The binder covers a patch of beta strands and neighbouring loops where hydrophobic side chains lie beside lysines. That surface belongs to a T9SS type A sorting domain-containing protein from the FCB group of bacteria.

Target sequence: MHTNFPNPFNPSTTIGYDLKEAADVRLTVFDLLGRQVATLVNAHQNAGRYSVNFEAGAMPSGVYFYRLETLEFSDMKKMMLLK

Starting nanobody: QVQLVESGGGLVQPGGSLRLSCAASGFTFSDLDFNWYRQVPGQGLEWVTSIEYDGSTYYADSVKGRFTVSRDNPKSTVSLQMNSLKPEDTGVYYCMAYKEEYPNETHWGQGTQVTVSS

A model of the two together, with the target as the first chain:
Amino acid sequence: MHTNFPNPFNPSTTIGYDLKEAADVRLTVFDLLGRQVATLVNAHQNAGRYSVNFEAGAMPSGVYFYRLETLEFSDMKKMMLLK
Amino acid sequence: QVQLVESGGGLVQPGGSLRLSCAASGFTFSDLDFNWYRQVPGQGLEWVTSIEYDGSTYYADSVKGRFTVSRDNPKSTVSLQMNSLKPEDTGVYYCMAYKEEYPNETHWGQGTQVTVSS
């Protein structure tokens, strides 16, 4: 999974990832307390390169985490919302 | 074990200054990103400032120009210089840290009270 761009972001950012093979994919955003604040992807996806837009909406400035999950792997990165 | 200990809180008059410190132990300090959050009575946690492992700094709009975050890697400390303090800056200030490569493993201090009042 790629680092989001832009970072810091306001109000939107793009999260990129590559799949080597088809998988059930979940991409989730969490706040600093570990509470889920958005699900960006929850779908079966073929092998390929993906780009997902995230809109912060009314979320306050601060540190957020995003996690990409499949049955085979999990990857987590931080992003910063700077309004 | 990773431990963060905040210090430097207290009571100060409006317009005054305080310097908070966050002492870190149990990790390689230079790998850590640091954040200051504050708990204002009757409100949730509010992000105040960040200083990343590479020295990059970011500030909430409400504190820009008044607060300065810095890090001293040899001393394993992060400092928050707070100038021109206002009553709305009152709260419990928490230091939070994580490794850039393991951001899901967050570490929090126990907090230090800052009170800005006449």

Every structure and binding outcome here is a model's prediction, and nothing is measured at the bench. Numbering runs sequentially along each chain, without an antibody scheme.

At the start, the binder's framework residues Y37 and W108 rest on target L32, while W47 covers target S61, G62, M80 and L82. CDR2 and CDR3 supply the other contacts. Each mutant is made from, and compared with, the best design so far, called the baseline.

## Mutant 1

Is binding enhanced by Y to E at position 98 and T to M at position 106? No, predicted binding is diminished. In the baseline's CDR3, Y98 lies against target V63 and K78, and T106 against target F65. The mutant cannot be placed reliably. Glutamate might suit a lysine, but it plausibly serves valine poorly, and the longer methionine may share the blame.

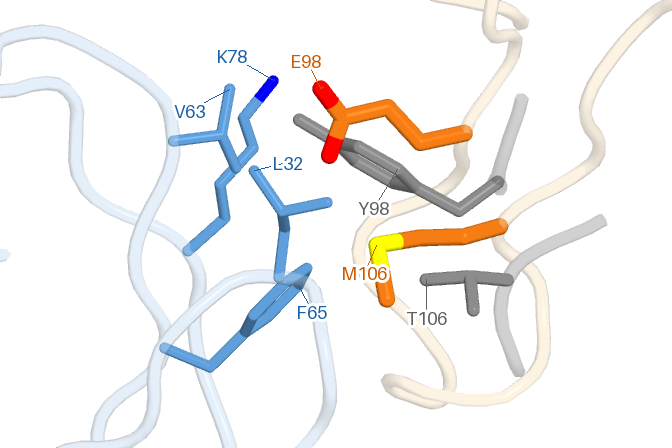
Y to E at position 98 and T to M at position 106, with old side chains gray, new ones orange, and target L32, V63, F65 and K78 blue. Only one of the repeated predictions is pictured each time, with dashes for its possible hydrogen bonds; the text follows the consensus of the predictions, so the two can differ.

## Mutant 2

Do F to L at position 34 and T to V at position 106 cost us anything? No, predicted binding gains greatly, and both edits enter the baseline. Position 34, in CDR1, has no lasting target contact either way. Position 106 still meets target F65, and replacing a hydroxyl with a methyl may suit that ring, though neither edit is tested alone. Meanwhile, binder E100 gains a salt bridge to target K78, and binder N104 loses its packing against target M76.

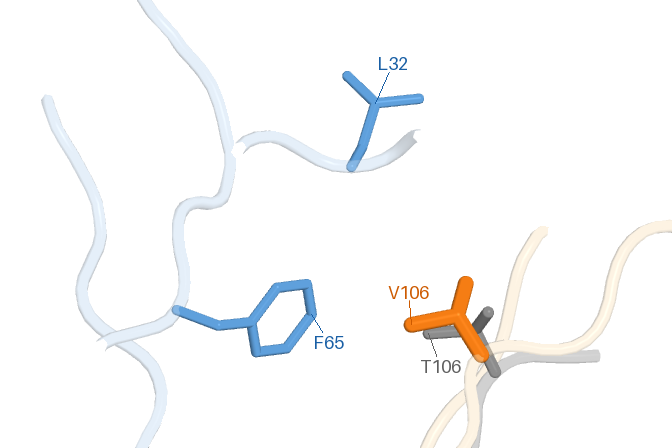
T to V at position 106, beside target L32 and F65.

## Mutant 3

Could E to V at position 52 and V to F at position 106 boost affinity? No, they are predicted to reduce it sharply. No dependable arrangement emerges. Valine cannot form the salt bridge from CDR2's E52 to target K78, and phenylalanine may be too bulky where V106 meets target F65.

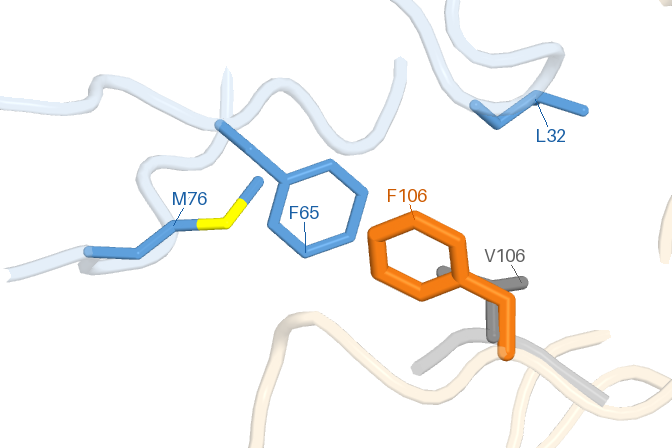
V to F at position 106, near target L32, F65 and M76.

## Mutant 4

Tighter or looser after E to D at position 52 and Y to N at position 102? Much looser, the model says. D52 still pairs with target K78, and position 102, in CDR3, makes no stable contact before or after. The contacts leave this loss unexplained.

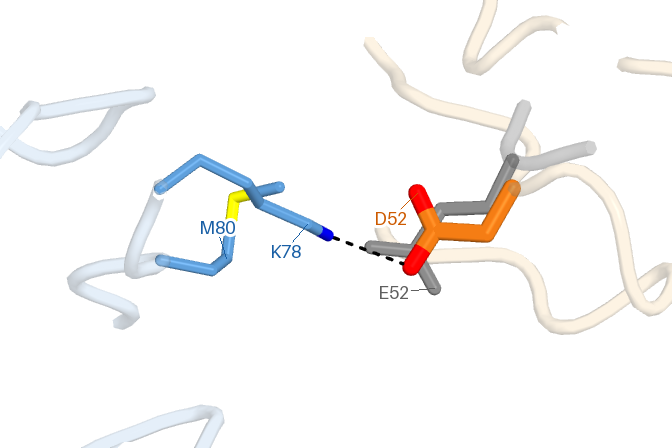
E to D at position 52, with target K78 and M80.

## Mutant 5

Could Y to F at position 58 and N to L at position 104 cost the binder some grip? Yes, the modelled grip loosens. In CDR2, F58 keeps tyrosine's contacts with target P8 and M80. L104 settles onto target F65 and M76, but binder P103 loses both, so leucine may simply displace its neighbour. Binder E100 also trades its salt bridge for packing on target K77 and K78 and a hydrogen bond to the latter's backbone.

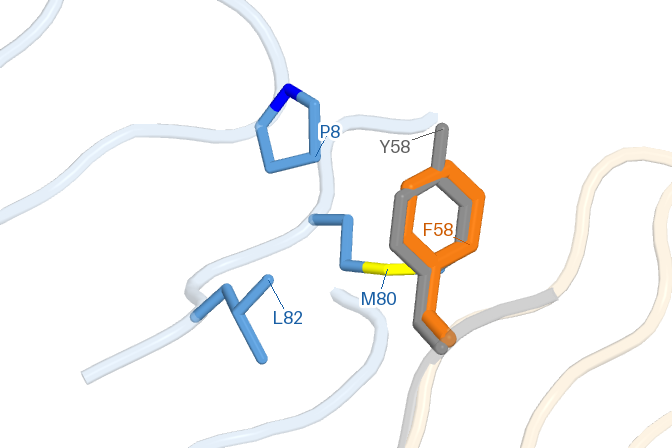
Y to F at position 58, near target P8, M80 and L82.

## Mutant 6

Is binding enhanced by K to P at position 99 and Y to D at position 102? Yes, computed binding is enhanced, and both edits join the baseline. Neither CDR3 position holds a target contact before or after, and binder E100 loses its salt bridge to target K78, so contacts do not explain the gain. Perhaps proline stiffens the loop, or a more negative loop suits the target's lysines.

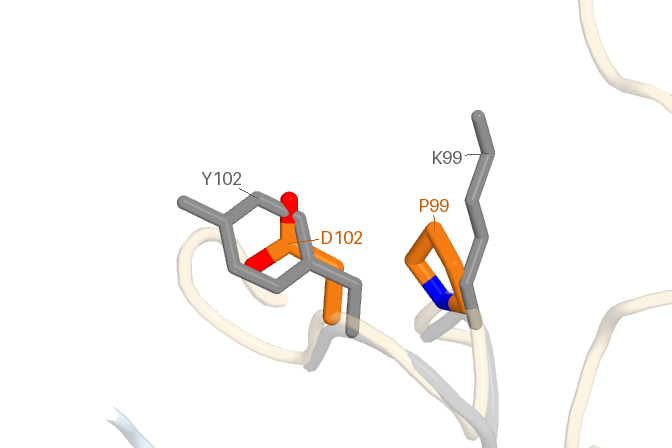
K to P at position 99 and Y to D at position 102, with no target residue near enough to draw.

## Mutant 7

Do Y to F at position 98 and N to G at position 104 cost us anything? Yes, some predicted binding is lost. F98 touches target V63, F65 and K78, as the baseline's Y98 does. Position 104 still only grazes target M76, and binder P103 adds target K78. With packing preserved, the missing hydroxyl or glycine's flexibility may be responsible.

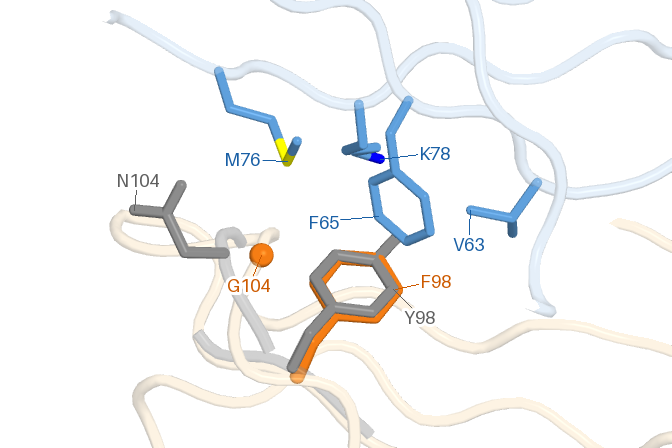
Y to F at position 98 and N to G at position 104, with target V63, F65, M76 and K78.

## Mutant 8

Could P to V at position 103 and N to S at position 104 boost affinity? No, they are expected to reduce it. V103 keeps proline's contacts with target F65, M76 and K77 and adds K78, while position 104 stays marginal. Proline's constraint on the loop may be worth more than the added contact.

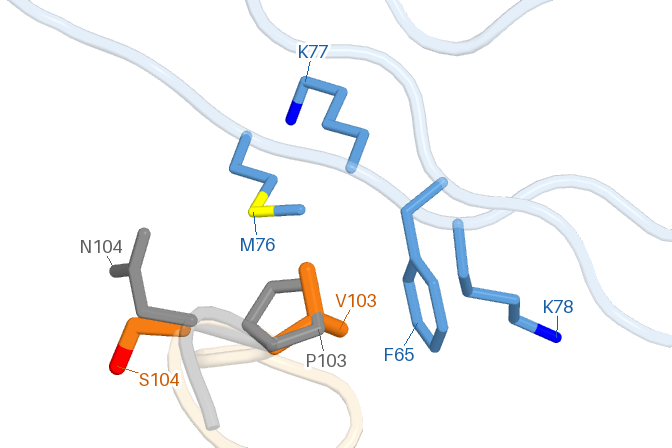
P to V at position 103 and N to S at position 104, with target F65, M76, K77 and K78.

## Mutant 9

Tighter or looser after Y to R at position 58 and Y to A at position 98? Far looser in the prediction, with no convincing placement. Two rings go at once, one from target P8 and M80, the other from target V63, F65 and K78. Charged arginine and tiny alanine probably cannot replace that packing.

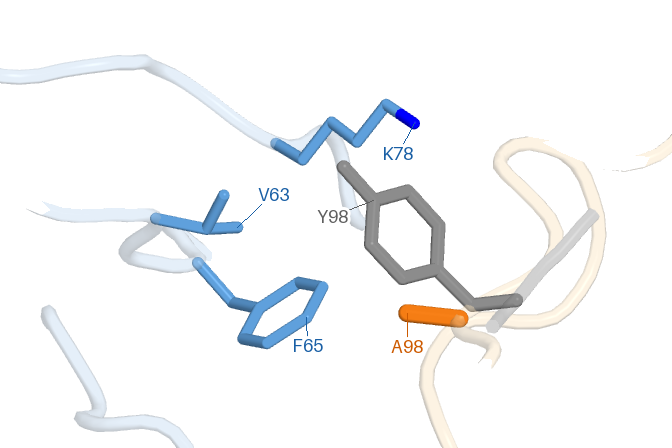
Y to A at position 98, beside target V63, F65 and K78.

## Mutant 10

Could Y to S at position 58 and Y to F at position 98 cost the binder some grip? Yes, the computed grip loosens greatly, and the binder's placement becomes uncertain. F98 keeps its contacts in mutant 7, so suspicion falls on serine, probably too small and polar to cover target P8 and M80.

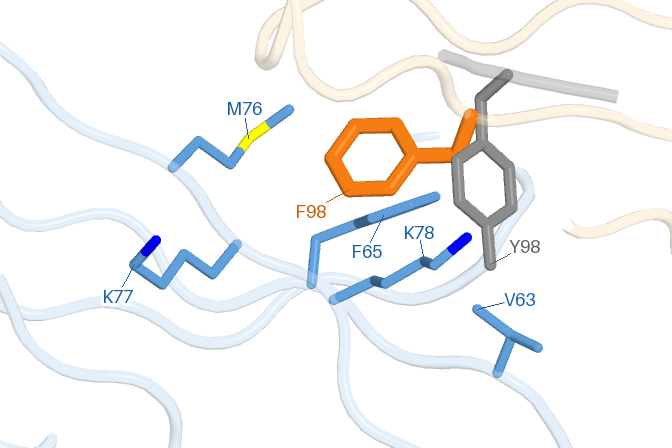
Y to F at position 98, among target V63, F65, M76, K77 and K78.

## Mutant 11

Is binding enhanced by P to L at position 103 and N to S at position 104? No, predicted binding is greatly diminished. L103 adds target K78 to proline's contacts, and position 104 loses its faint touch on target M76. Only position 103 differs from mutant 8, so leucine fares worse than valine here, perhaps through its bulk.

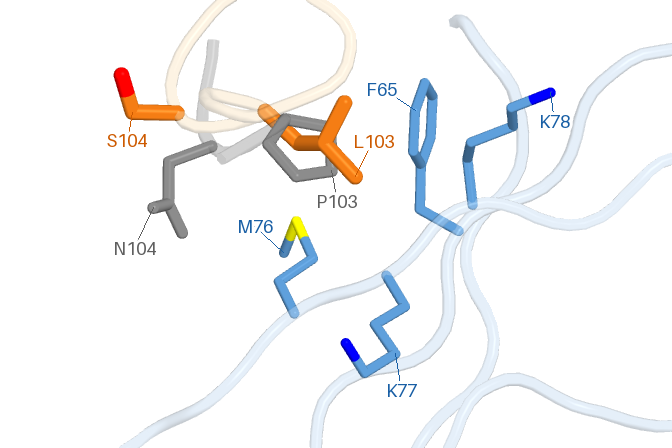
P to L at position 103 and N to S at position 104, with target F65, M76, K77 and K78.

## Mutant 12

Do D to N at position 33 and P to V at position 103 cost us anything? Yes, much of the modelled binding is lost. The baseline's D33, in CDR1, forms a salt bridge with target K78, which neutral N33 merely brushes. V103 again adds contact with that lysine, and binder E100 regains its bridge to it. The steeper fall than in mutant 8 suggests that D33's charge matters.

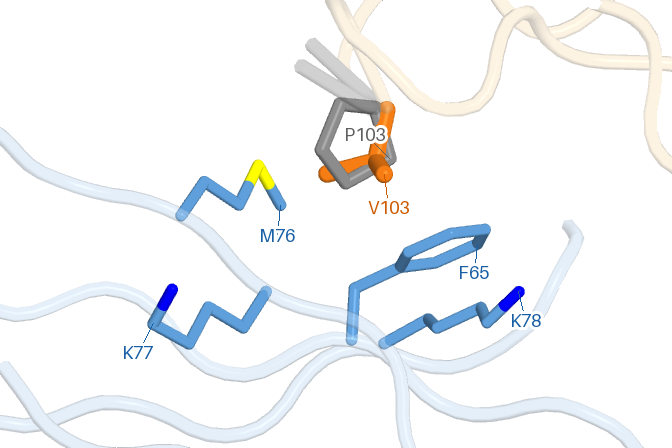
P to V at position 103, near target F65, M76, K77 and K78.

## Mutant 13

Could S to R at position 50 and P to L at position 103 boost affinity? No, predicted affinity drops steeply, and no trustworthy complex emerges. S50, in CDR2, just skims target V63 and M80, so arginine may force bulk and charge against a hydrophobic spot. L103 is already suspect too.

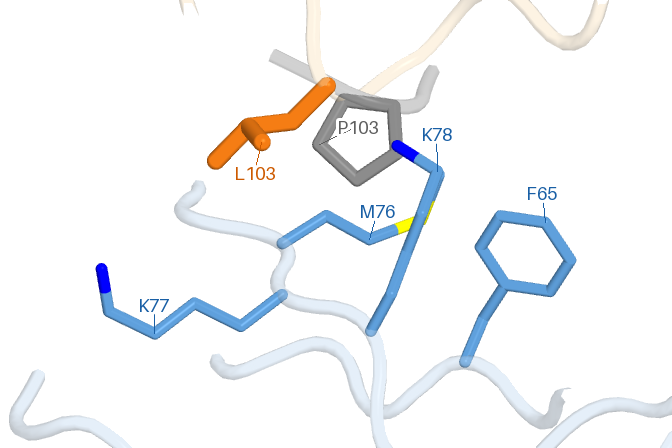
P to L at position 103, beside target F65, M76, K77 and K78.

## Mutant 14

Tighter or looser after Y to M at position 98 and P to A at position 103? Much looser, as modelled. Both positions keep their target partners, and binder Y58 adds target L82, but binder E52 loses its salt bridge to target K78. Giving up two rigid rings may unsettle the fit around that lysine.

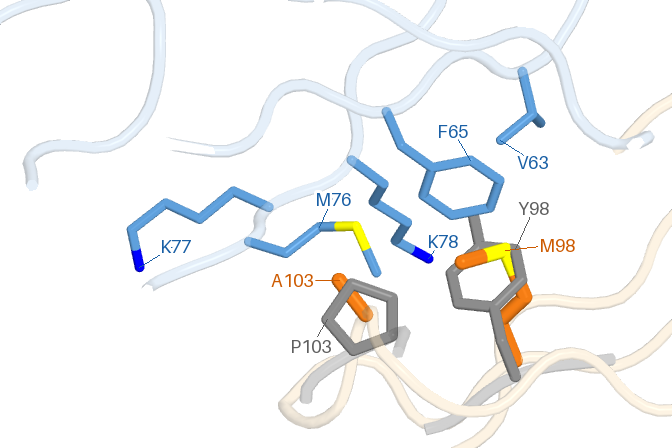
Y to M at position 98 and P to A at position 103, with target V63, F65, M76, K77 and K78.

## Mutant 15

Could E to D at position 52 and Y to F at position 58 cost the binder some grip? Yes, the predicted grip loosens greatly. The bridge to target K78 and the packing against target P8 and M80 survive, so contacts offer no explanation. D52 also appears in mutant 4, hinting that the acid's length matters.

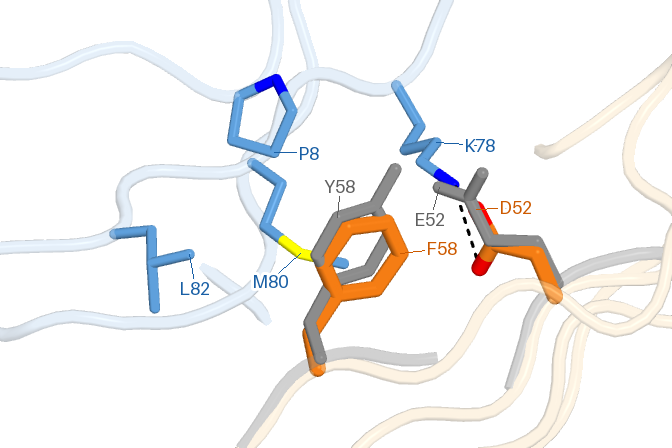
E to D at position 52 and Y to F at position 58, with target P8, K78, M80 and L82.

## Mutant 16

Is binding enhanced by D to N at position 102 and P to L at position 103? No, computed binding is much diminished. Position 102 still lacks a lasting contact, while L103 again reaches target F65, M76, K77 and K78. Leucine may distort the loop, and the lost negative charge could contribute.

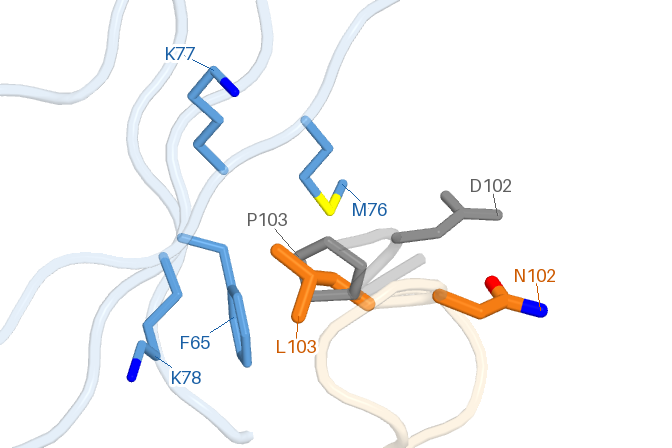
D to N at position 102 and P to L at position 103, with target F65, M76, K77 and K78.

## Mutant 17

Do Y to F at position 98 and V to I at position 106 cost us anything? Yes, some predicted binding is lost. F98 retains target V63, F65 and K78, and I106 retains target F65, leaving the cause unclear. Every mutant carrying F98 falls behind, which suggests a role for tyrosine's hydroxyl.

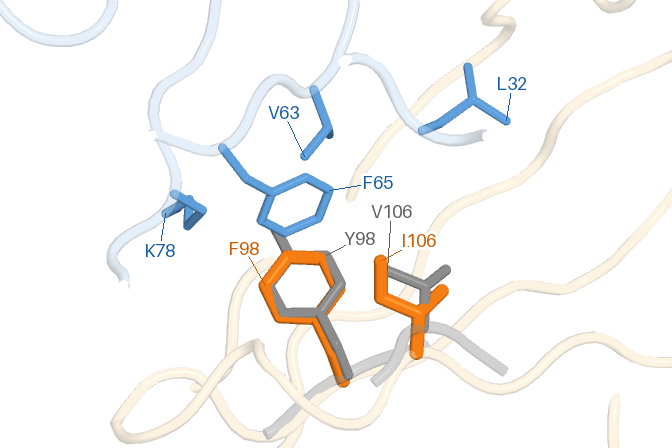
Y to F at position 98 and V to I at position 106, with target L32, V63, F65 and K78.

## What this target wants

The best design is mutant 6, predicted to bind far better than the start, with moderate confidence in its interface. It carries F to L at position 34, K to P at position 99, Y to D at position 102 and T to V at position 106.

Final sequence: QVQLVESGGGLVQPGGSLRLSCAASGFTFSDLDLNWYRQVPGQGLEWVTSIEYDGSTYYADSVKGRFTVSRDNPKSTVSLQMNSLKPEDTGVYYCMAYPEEDPNEVHWGQGTQVTVSS

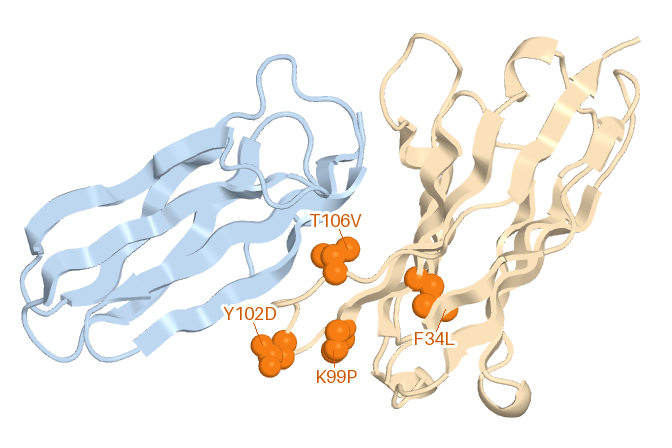
The final complex, with the target pale blue, the binder pale orange and side chains that differ from the start as orange spheres.

Because the edits come in pairs, preferences at single positions are largely inferred. The predictions favor hydrophobic packing combined with two acids, binder D33 and E52, at target K78. They favor tyrosine at position 58 over target P8 and M80, and at 98 over target V63, F65 and K78. Proline suits position 103, against target F65, M76 and K77, and compact valine suits 106, beside target F65. Framework Y37, W47 and W108 complete the interface but are never varied, while binder L34, P99 and D102 accompany gains without lasting contacts.

The predictions disfavor shortening or neutralizing E52, neutralizing D33, replacing Y58, Y98 or P103, and adding bulk at binder positions 50 or 106. On this surface, keeping or even adding contacts does not ensure better predicted binding.